Interviewer: Which surface does this nanobody cover on PqqD, the pyrroloquinoline quinone biosynthesis peptide chaperone from Rubrobacter?

Target: MDVQVLSTSRPRLARQARTQWDPVREKRVLLSPEGVLILNETGARIIELCDGERTVGEIVERLRERYERVVEEEVCDFIARLAARRLVEVKDG

Starting binder: QVQLVESGGGLVQAGDSLTLSCAASGRTLFVNVMGWFRQHPGKEREFVASIFLRDGDTYYADSVKGRFTISRDDVKNMVYLQMNSLKPEDTAVYYCAAADIIRDVSGAEEYDYWGQGTQVTVSS

Predicted complex (target, then binder):
């Protein structure tokens, strides 16, 4: 099933997942029960902002402070893929 | 939303060199890794090489180490595969692939975006 994520959704990093810096790989990683997942810096920044309190719209505003050409639909799609992998929990409103 | 276009394939002799190129376009904000897979007739796609776009870390299949080099031009969103000392067993369709989230760079199922493929034929 595809997970739908909207501008008003409030994503939260799942309890079984956490981010950390991996000094061996020199990369930001997401630790999960299924293994170590590697993301780029933009993806890692989104995960840091997924606190259950911010909407996706607010996450997009924060990304636009640092990155050019941030498209809300692209952020929603990325978060939906995280939710489909059970790395993020999504609550509307 | 990410499109990948390969070029540079062709027919060469054993021992020759060839360079493949892959151009990425579209919404590349989260693209983390790009790489190459190849498919021999009647077989599954197999990993060849990959590169992390930000830091340039590279990974190679054992069968190509020392002969193939992957590189990138982050400004142009291009990835290159330099293939030296080509052998008949390198004959395959080569596919460019890209992923946002990666656990195992060698797993084809990890990659979200794929090109159409370019044929490389190495005659003896």
């Amino acid at each position: 099933m595809d997970v739908q994520v909207l501008s008003t959704s409030r994503p939260r990093l799942a309890r079984q997942a956490r981010t950390q810096w991996d000094p061996v790989r020199e990369k930001r990683v997401l630790l999960s029960p299924e293994g170590v997942l590697i993301l780029n810096e933009t993806g890692a920044r989104i995960i840091e902002l997924c606190d259950g309190e911010r909407t996706v719209g607010e996450i997009v505003e924060r990304l636009r402070e640092r990155y050019e050409r941030v498209v809300e639909e692209e952020v929603c799609d990325f978060i939906a893929r995280l939710a489909a992998r059970r790395l993020v929990e999504v609550k509307d409103g | 939303q990410v499109q990948l276009v390969e070029s540079g394939g062709g027919l060469v002799q054993a021992g020759d060199s060839l360079t493949l190129s892959c151009a990425a376009s579209g919404r590349t904000l989260f693209v983390n890794v790009m790489g190459w897979f190849r498919q021999h007739p009647g077989k599954e796609r197999e990993f060849v090489a990959s590169i992390f776009l930000r830091d340039g870390d590279t990974y190679y299949a054992d069968s190509v180490k020392g002969r193939f080099t992957i590189s990138r031009d982050d400004v142009k969103n291009m990835v290159y595969l330099q293939m030296n000392s080509l052998k008949p067993e390198d004959t395959a369709v080569y596919y460019c692939a890209a992923a946002d989230i990666i656990r195992d760079v060698s797993g084809a199922e990890e990659y979200d975006y794929w090109g159409q493929g370019t044929q490389v034929t190495v005659s003896s």

Designer: It covers a strand and loop around the target's Leu37 to Asn40, and a neighbouring helix bearing Glu74, Phe78, Arg81 and Leu82, a hydrophobic patch edged with charges. Numbering is sequential along each chain, not an antibody scheme. Structures and binding outcomes alike are computed predictions, not measurements. Each trial changes the parent, the best binder so far.

Interviewer: What do Asn32→Thr in CDR1 and Ile101→Phe in CDR3 do?

Designer: They are predicted to improve binding, and both carry forward. Thr32 packs against the target's Ile38 and Leu39, with a hydrogen bond to the backbone of Asn40 instead of Ile38. Phe101 keeps the target's Leu37, Phe78 and Leu82, loses Leu39 and reaches Arg81 and Arg85. The ring plausibly covers more of the patch, though neither change is isolated.

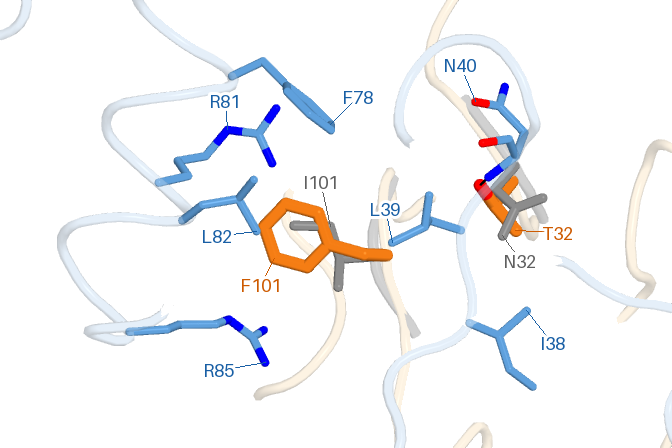
Ile101→Phe and Asn32→Thr near target Ile38, Asn40, Phe78 and Arg81, with old side chains gray, new ones orange and target residues blue. Throughout, dashed lines are the polar contacts of just the one model drawn; only those that persist from model to model count as bonds in the text.

Interviewer: And Asp112→Ser, in CDR3?

Designer: Predicted binding is about the same, so the parent stays. Serine gives up a salt bridge to the target's Arg81, while the binder's Arg54 gains contacts with target Trp21 and Glu26. The bridge may be dispensable, or those gains may offset it.

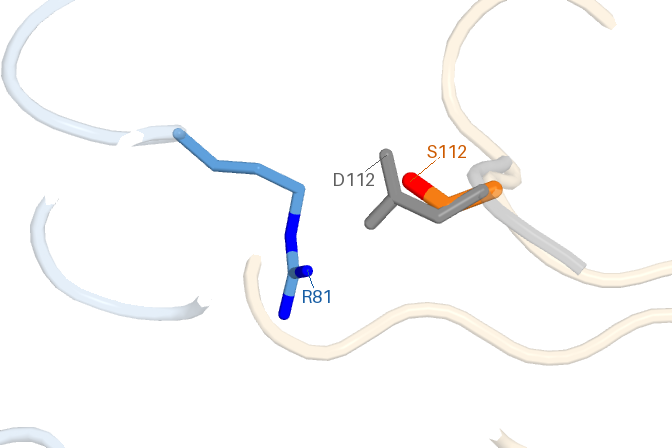
Asp112→Ser beside the target's Arg81.

Interviewer: What about Arg103→Phe with Gly107→Ser, both in CDR3?

Designer: The predicted effect is negative. Arg103 only grazes the target's Glu34, Val36 and Leu37, whereas Phe103 lies against Thr42, Ile46 and Tyr67 in a different binding pose. Position 107 makes no lasting contact either way. The ring may favor a competing hydrophobic site.

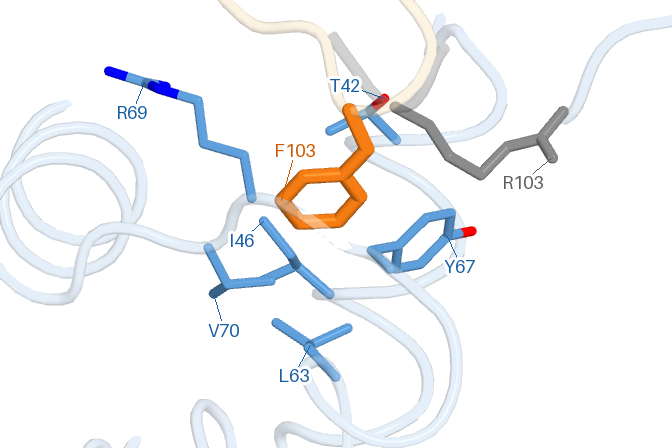
Arg103→Phe near target Thr42, Ile46 and Tyr67, with the old binder laid onto the new pose.

Interviewer: How do Arg27→Tyr in CDR1 and Asp57→Arg in CDR2 fare?

Designer: Predicted binding is stronger, and this becomes the parent. The binder's Arg27 sits near the target's Arg81, a like charge. Tyrosine removes that likely repulsion, packs on target Val71 and Glu74, and hydrogen-bonds to the backbone of Arg69 and Val71. Arg57 trades a salt bridge with the target's Lys27 for a hydrogen bond to Val24's backbone. Either change could contribute.

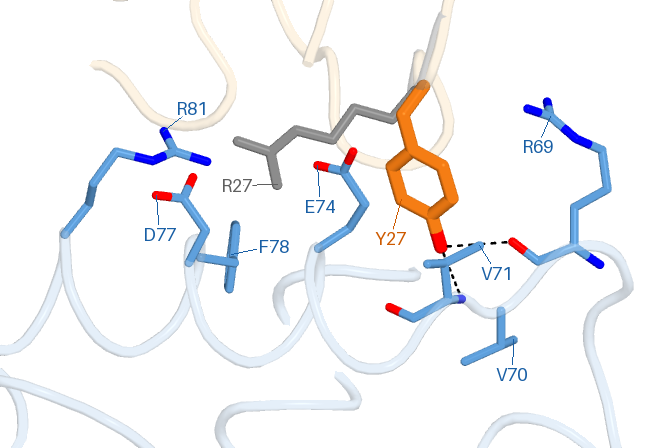
Arg27→Tyr near target Arg69, Val71, Glu74 and Arg81.

Interviewer: Then Leu29→Val in CDR1 with Asp55→Leu in CDR2?

Designer: They are predicted to impair binding greatly. In the parent, Leu29 packs on the target's Thr42 and bonds to Asn40 through its backbone, while Asp55 pairs with target Lys27. Leucine cannot make that salt bridge, and the binder docks differently, with Val29 by target Arg85 and Leu55 by Glu73, Glu74 and Asp77.

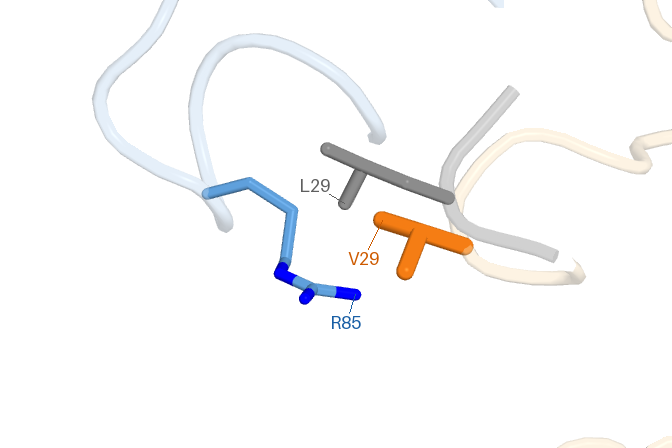
Leu29→Val near target Arg85, with the old binder laid onto the new pose.

Interviewer: What happens with Tyr27→Arg and, in CDR3, Asp100→Pro?

Designer: Predicted binding is much weaker. The pose shifts, and Arg27 ends up at the target's Gly35 and Val36, away from tyrosine's hydrogen-bond partners. Pro100 still touches target Phe78 but lacks aspartate's salt bridge to Arg81, and it may constrain the loop.

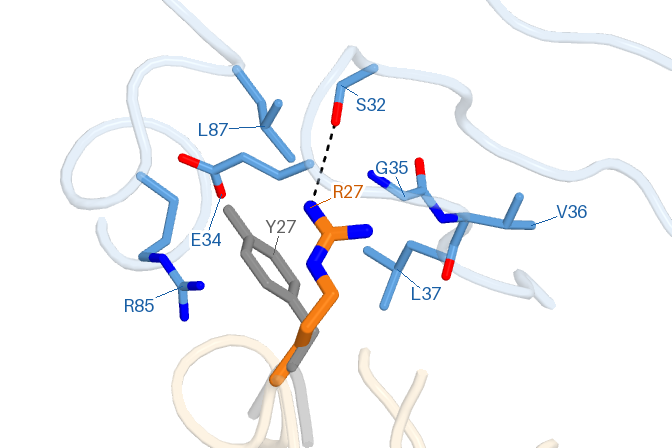
Tyr27→Arg near target Gly35 and Val36, with the old binder laid onto the new pose.

Interviewer: And Thr32→Gln with Phe101→Gln?

Designer: The predicted effect is strongly negative, and no reliable pose emerges. Both parent residues rest on hydrophobic side chains, including the target's Leu39. Flexible, polar glutamines probably suit that surface poorly, since burying an amide is costly without hydrogen-bond partners.

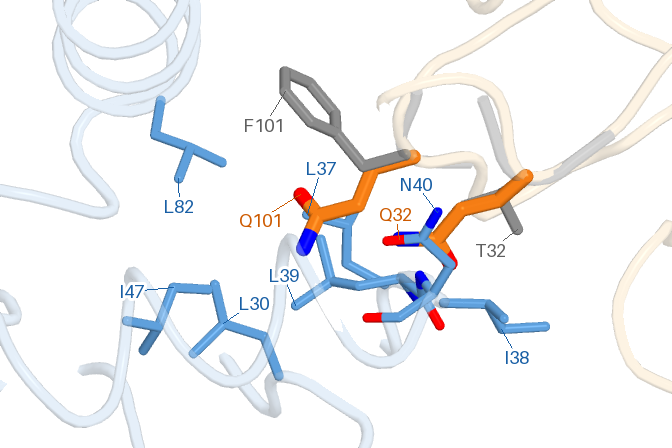
Phe101→Gln and Thr32→Gln near target Leu37, Leu39 and Leu82, with the variant laid onto the earlier pose.

Interviewer: What about Leu29→Ile with Phe101→Trp?

Designer: Predicted binding is far weaker, with the binder's placement uncertain. Both changes keep hydrophobic character, so shape may matter. Tryptophan could be too bulky for phenylalanine's place among target Leu37, Phe78 and Leu82, or isoleucine's branch near the backbone could disturb CDR1 at target Asn40.

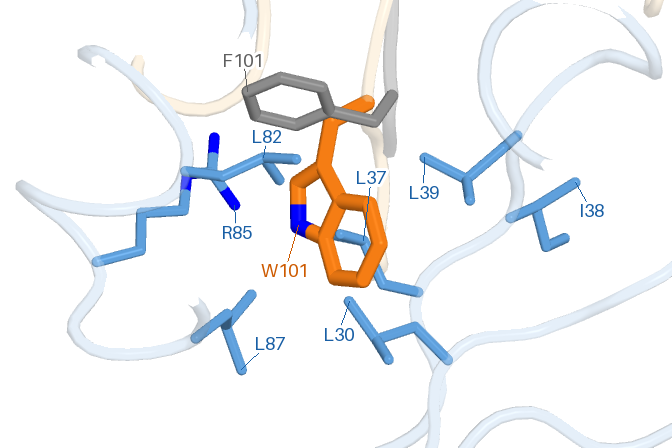
Phe101→Trp near target Leu37, Leu39 and Leu82, with the variant laid onto the earlier pose.

Interviewer: How about Arg103→His with Asp112→Ser?

Designer: This pair is predicted to impair binding severely, leaving no dependable pose. In this parent, Arg103 forms a salt bridge with the target's Glu34, and Asp112 with Arg81. Ser112 alone is neutral on an earlier parent, so suspicion falls on the shorter, mostly uncharged histidine, or on losing both bridges.

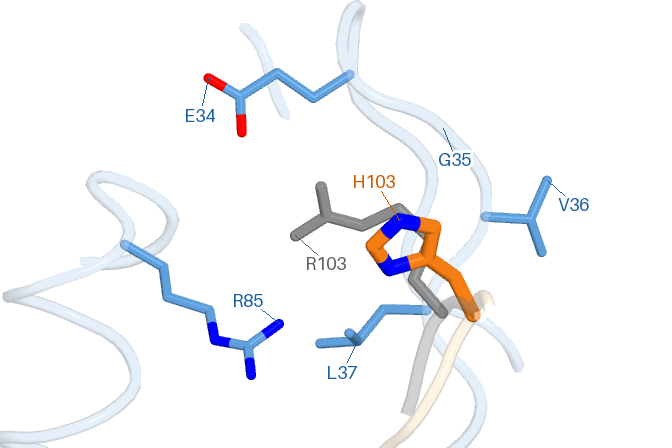
Arg103→His near target Glu34, Gly35 and Arg85, with the variant laid onto the earlier pose.

Interviewer: And Tyr27→Arg with Arg103→Trp?

Designer: The predicted effect is large and negative, without a trustworthy pose. The changes remove the tyrosine that holds the target's Arg69 and Val71 backbone and the charge that pairs with Glu34. Their shares can't be separated.

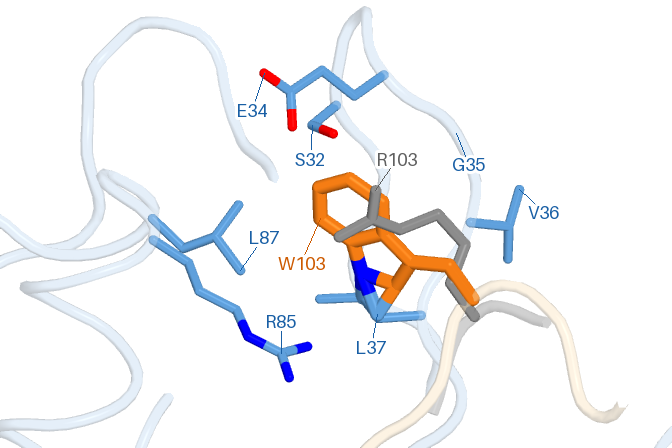
Arg103→Trp near target Glu34, Gly35 and Leu37.

Interviewer: What does Ile102→Val, in CDR3, do alone?

Designer: Predicted binding is much weaker, and the pose is unresolved. Ile102 makes a backbone-to-backbone hydrogen bond with the target's Ile38, which valine could also make. The contacts don't explain this result.

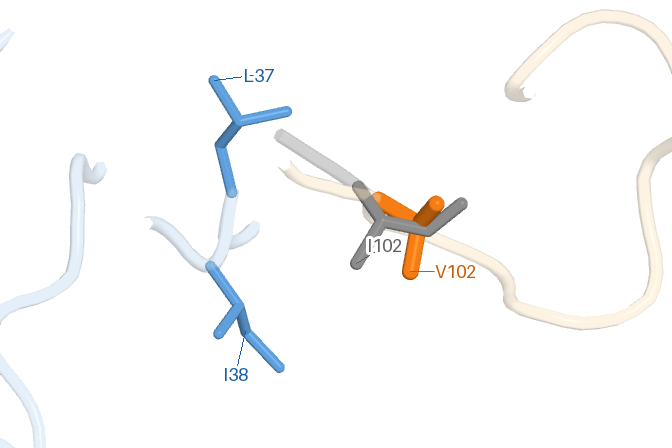
Ile102→Val near target Leu37 and Ile38, with the variant laid onto the earlier pose.

Interviewer: What about Tyr27→Arg with Phe101→Ile?

Designer: Restoring these starting residues is predicted to impair binding greatly. Arg27 forms salt bridges with the target's Glu73 and Asp77 but loses the bonds to the Arg69 and Val71 backbone. Ile101 keeps target Leu37, Phe78 and Leu82 but misses Leu39, Arg81 and Arg85. The new charge pairs apparently cannot replace what the rings provide.

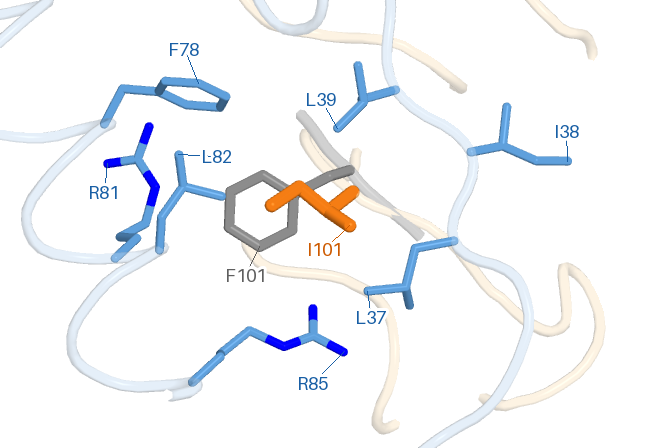
Phe101→Ile near target Leu37, Leu39, Phe78 and Leu82.

Interviewer: And Phe101→Tyr by itself?

Designer: The predicted effect is strongly negative. Phenylalanine packs from the target's Leu37 across to Arg85, whereas tyrosine keeps no stable contact. The only difference is a hydroxyl, which suggests that the patch lacks room or a polar partner for it.

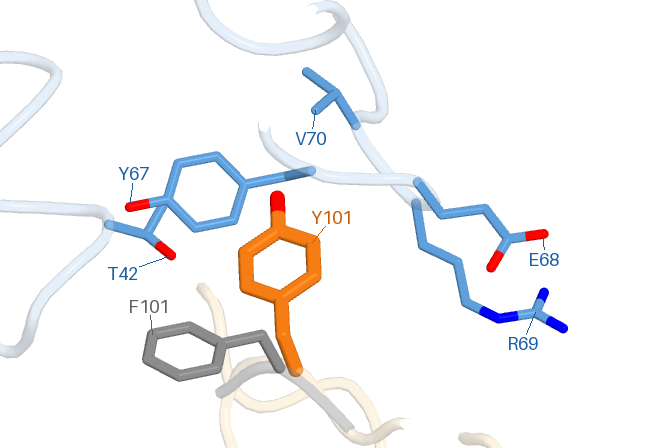
Phe101→Tyr near target Tyr67, Arg69 and Val70, with the old binder laid onto the new pose.

Interviewer: How does Asp55→Glu fare?

Designer: It is predicted to improve binding and joins the parent. The salt bridge to the target's Lys27 remains, while the binder's Arg57 loses its bond to target Val24. Glutamate's extra length may reach the lysine more comfortably, but the contacts alone don't account for the gain.

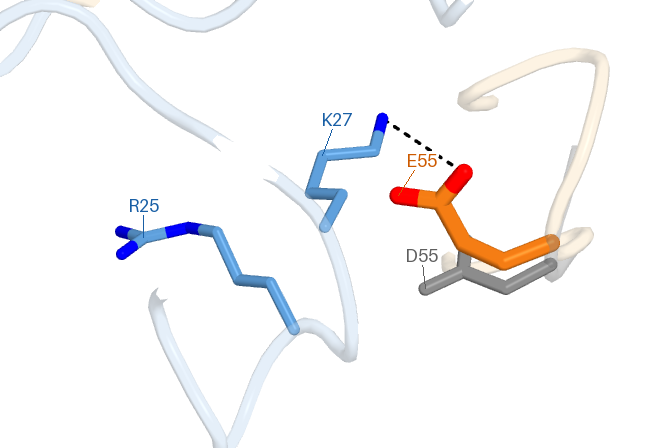
Asp55→Glu near target Arg25 and Lys27.

Interviewer: What about Ile102→Val with Arg103→Lys?

Designer: Predicted binding is weaker. Val102 keeps the backbone bond to the target's Ile38. Arg103 packs along target Glu34, Gly35 and Leu37, but lysine touches only Leu37, and the binder's Phe30 and Thr32 lose some packing. Positive charge may be insufficient without arginine's broad, flat tip.

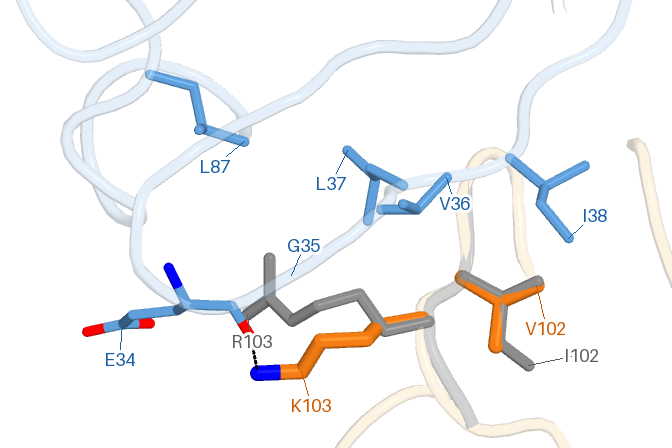
Arg103→Lys and Ile102→Val near target Glu34, Gly35, Leu37 and Ile38.

Interviewer: And Arg54→Asn in CDR2 with Asp100→His?

Designer: Together they are predicted to impair binding sharply. Position 54 has no persistent contact before or after. His100 stays against the target's Phe78 but loses the salt bridge to Arg81, and the binder's Phe30 loses its backbone bond to target Asn40. The missing acid is the likelier cause, though it isn't isolated.

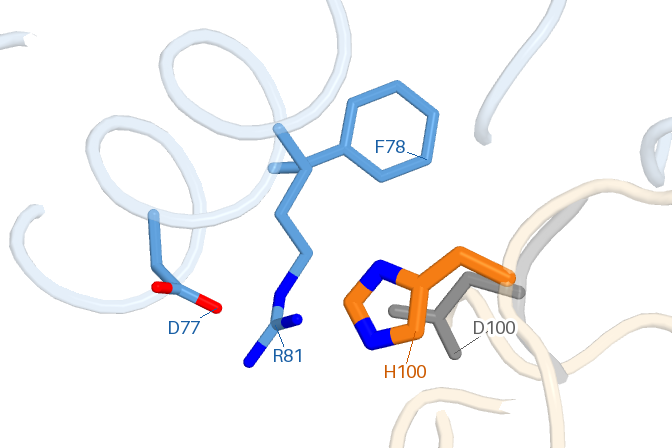
Asp100→His near target Asp77, Phe78 and Arg81.

Interviewer: What does Tyr27→Glu do?

Designer: Predicted binding is far weaker, and no convincing pose remains. Glutamate lacks the ring that packs on the target's Val71 and cannot normally donate hydrogen bonds. It would also bring negative charge beside target Glu74, which probably repels it.

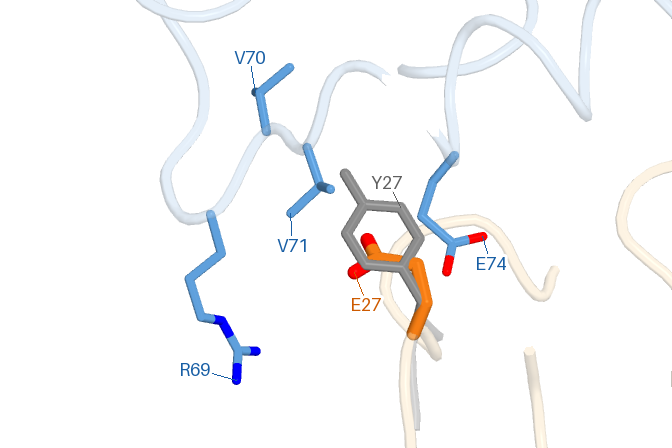
Tyr27→Glu near target Arg69, Val71 and Glu74, with the variant laid onto the earlier pose.

Interviewer: And Ile102→Val alone, on the parent carrying Glu55?

Designer: Predicted binding is essentially unchanged, so the parent stays. The backbone bond to the target's Ile38 survives. That points to Lys103 as the likelier problem when the two are paired. Why valine costs so much on the previous parent remains unexplained.

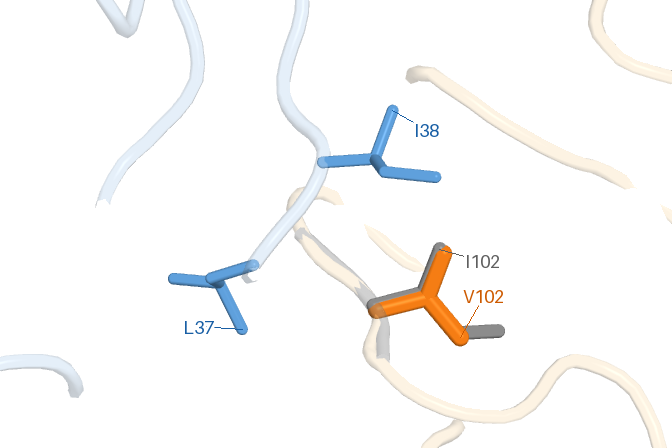
Ile102→Val near target Leu37 and Ile38.

Interviewer: Which design is best overall?

Designer: The one carrying Arg27→Tyr, Asn32→Thr, Asp55→Glu, Asp57→Arg and Ile101→Phe. Its predicted binding is far stronger than the starting binder's, with a confidently modelled interface.

Final binder: QVQLVESGGGLVQAGDSLTLSCAASGYTLFVTVMGWFRQHPGKEREFVASIFLREGRTYYADSVKGRFTISRDDVKNMVYLQMNSLKPEDTAVYYCAAADFIRDVSGAEEYDYWGQGTQVTVSS

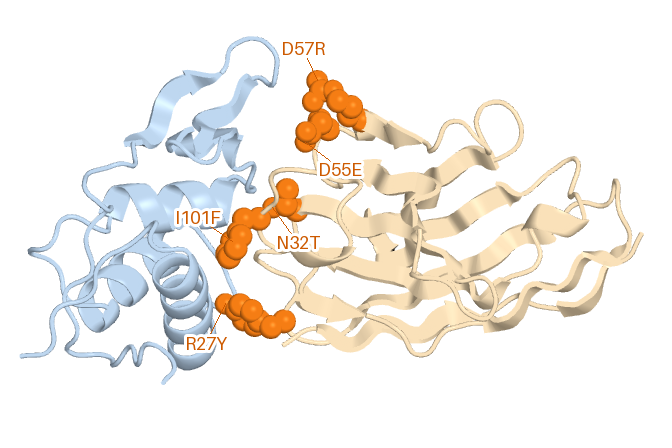
The final complex, with the target pale blue, the binder pale orange and side chains that differ from the start as orange spheres.

Interviewer: So what does this target want from a binder?

Designer: The predictions favor phenylalanine at binder position 101, on the target's Leu37, Leu39, Phe78 and Leu82, and tyrosine at 27, combining packing with hydrogen bonds to the target's backbone. Binder Leu29 through Thr32 grip target Asn40, with Phe30 packing on Ile46, Val75 and Phe78, while the backbone at 102 pairs with Ile38.

Around that core, they favor glutamate at 55 for the target's Lys27, aspartate at 100 for Arg81, and arginine at 103 along Glu34 to Leu37. They disfavor a hydroxyl on the ring at 101 and an acid at 27. On less direct evidence from paired changes, they also disfavor arginine at 27, other side chains at 101 or 103, branching near the backbone at 29, and removing the acid at 55 or 100.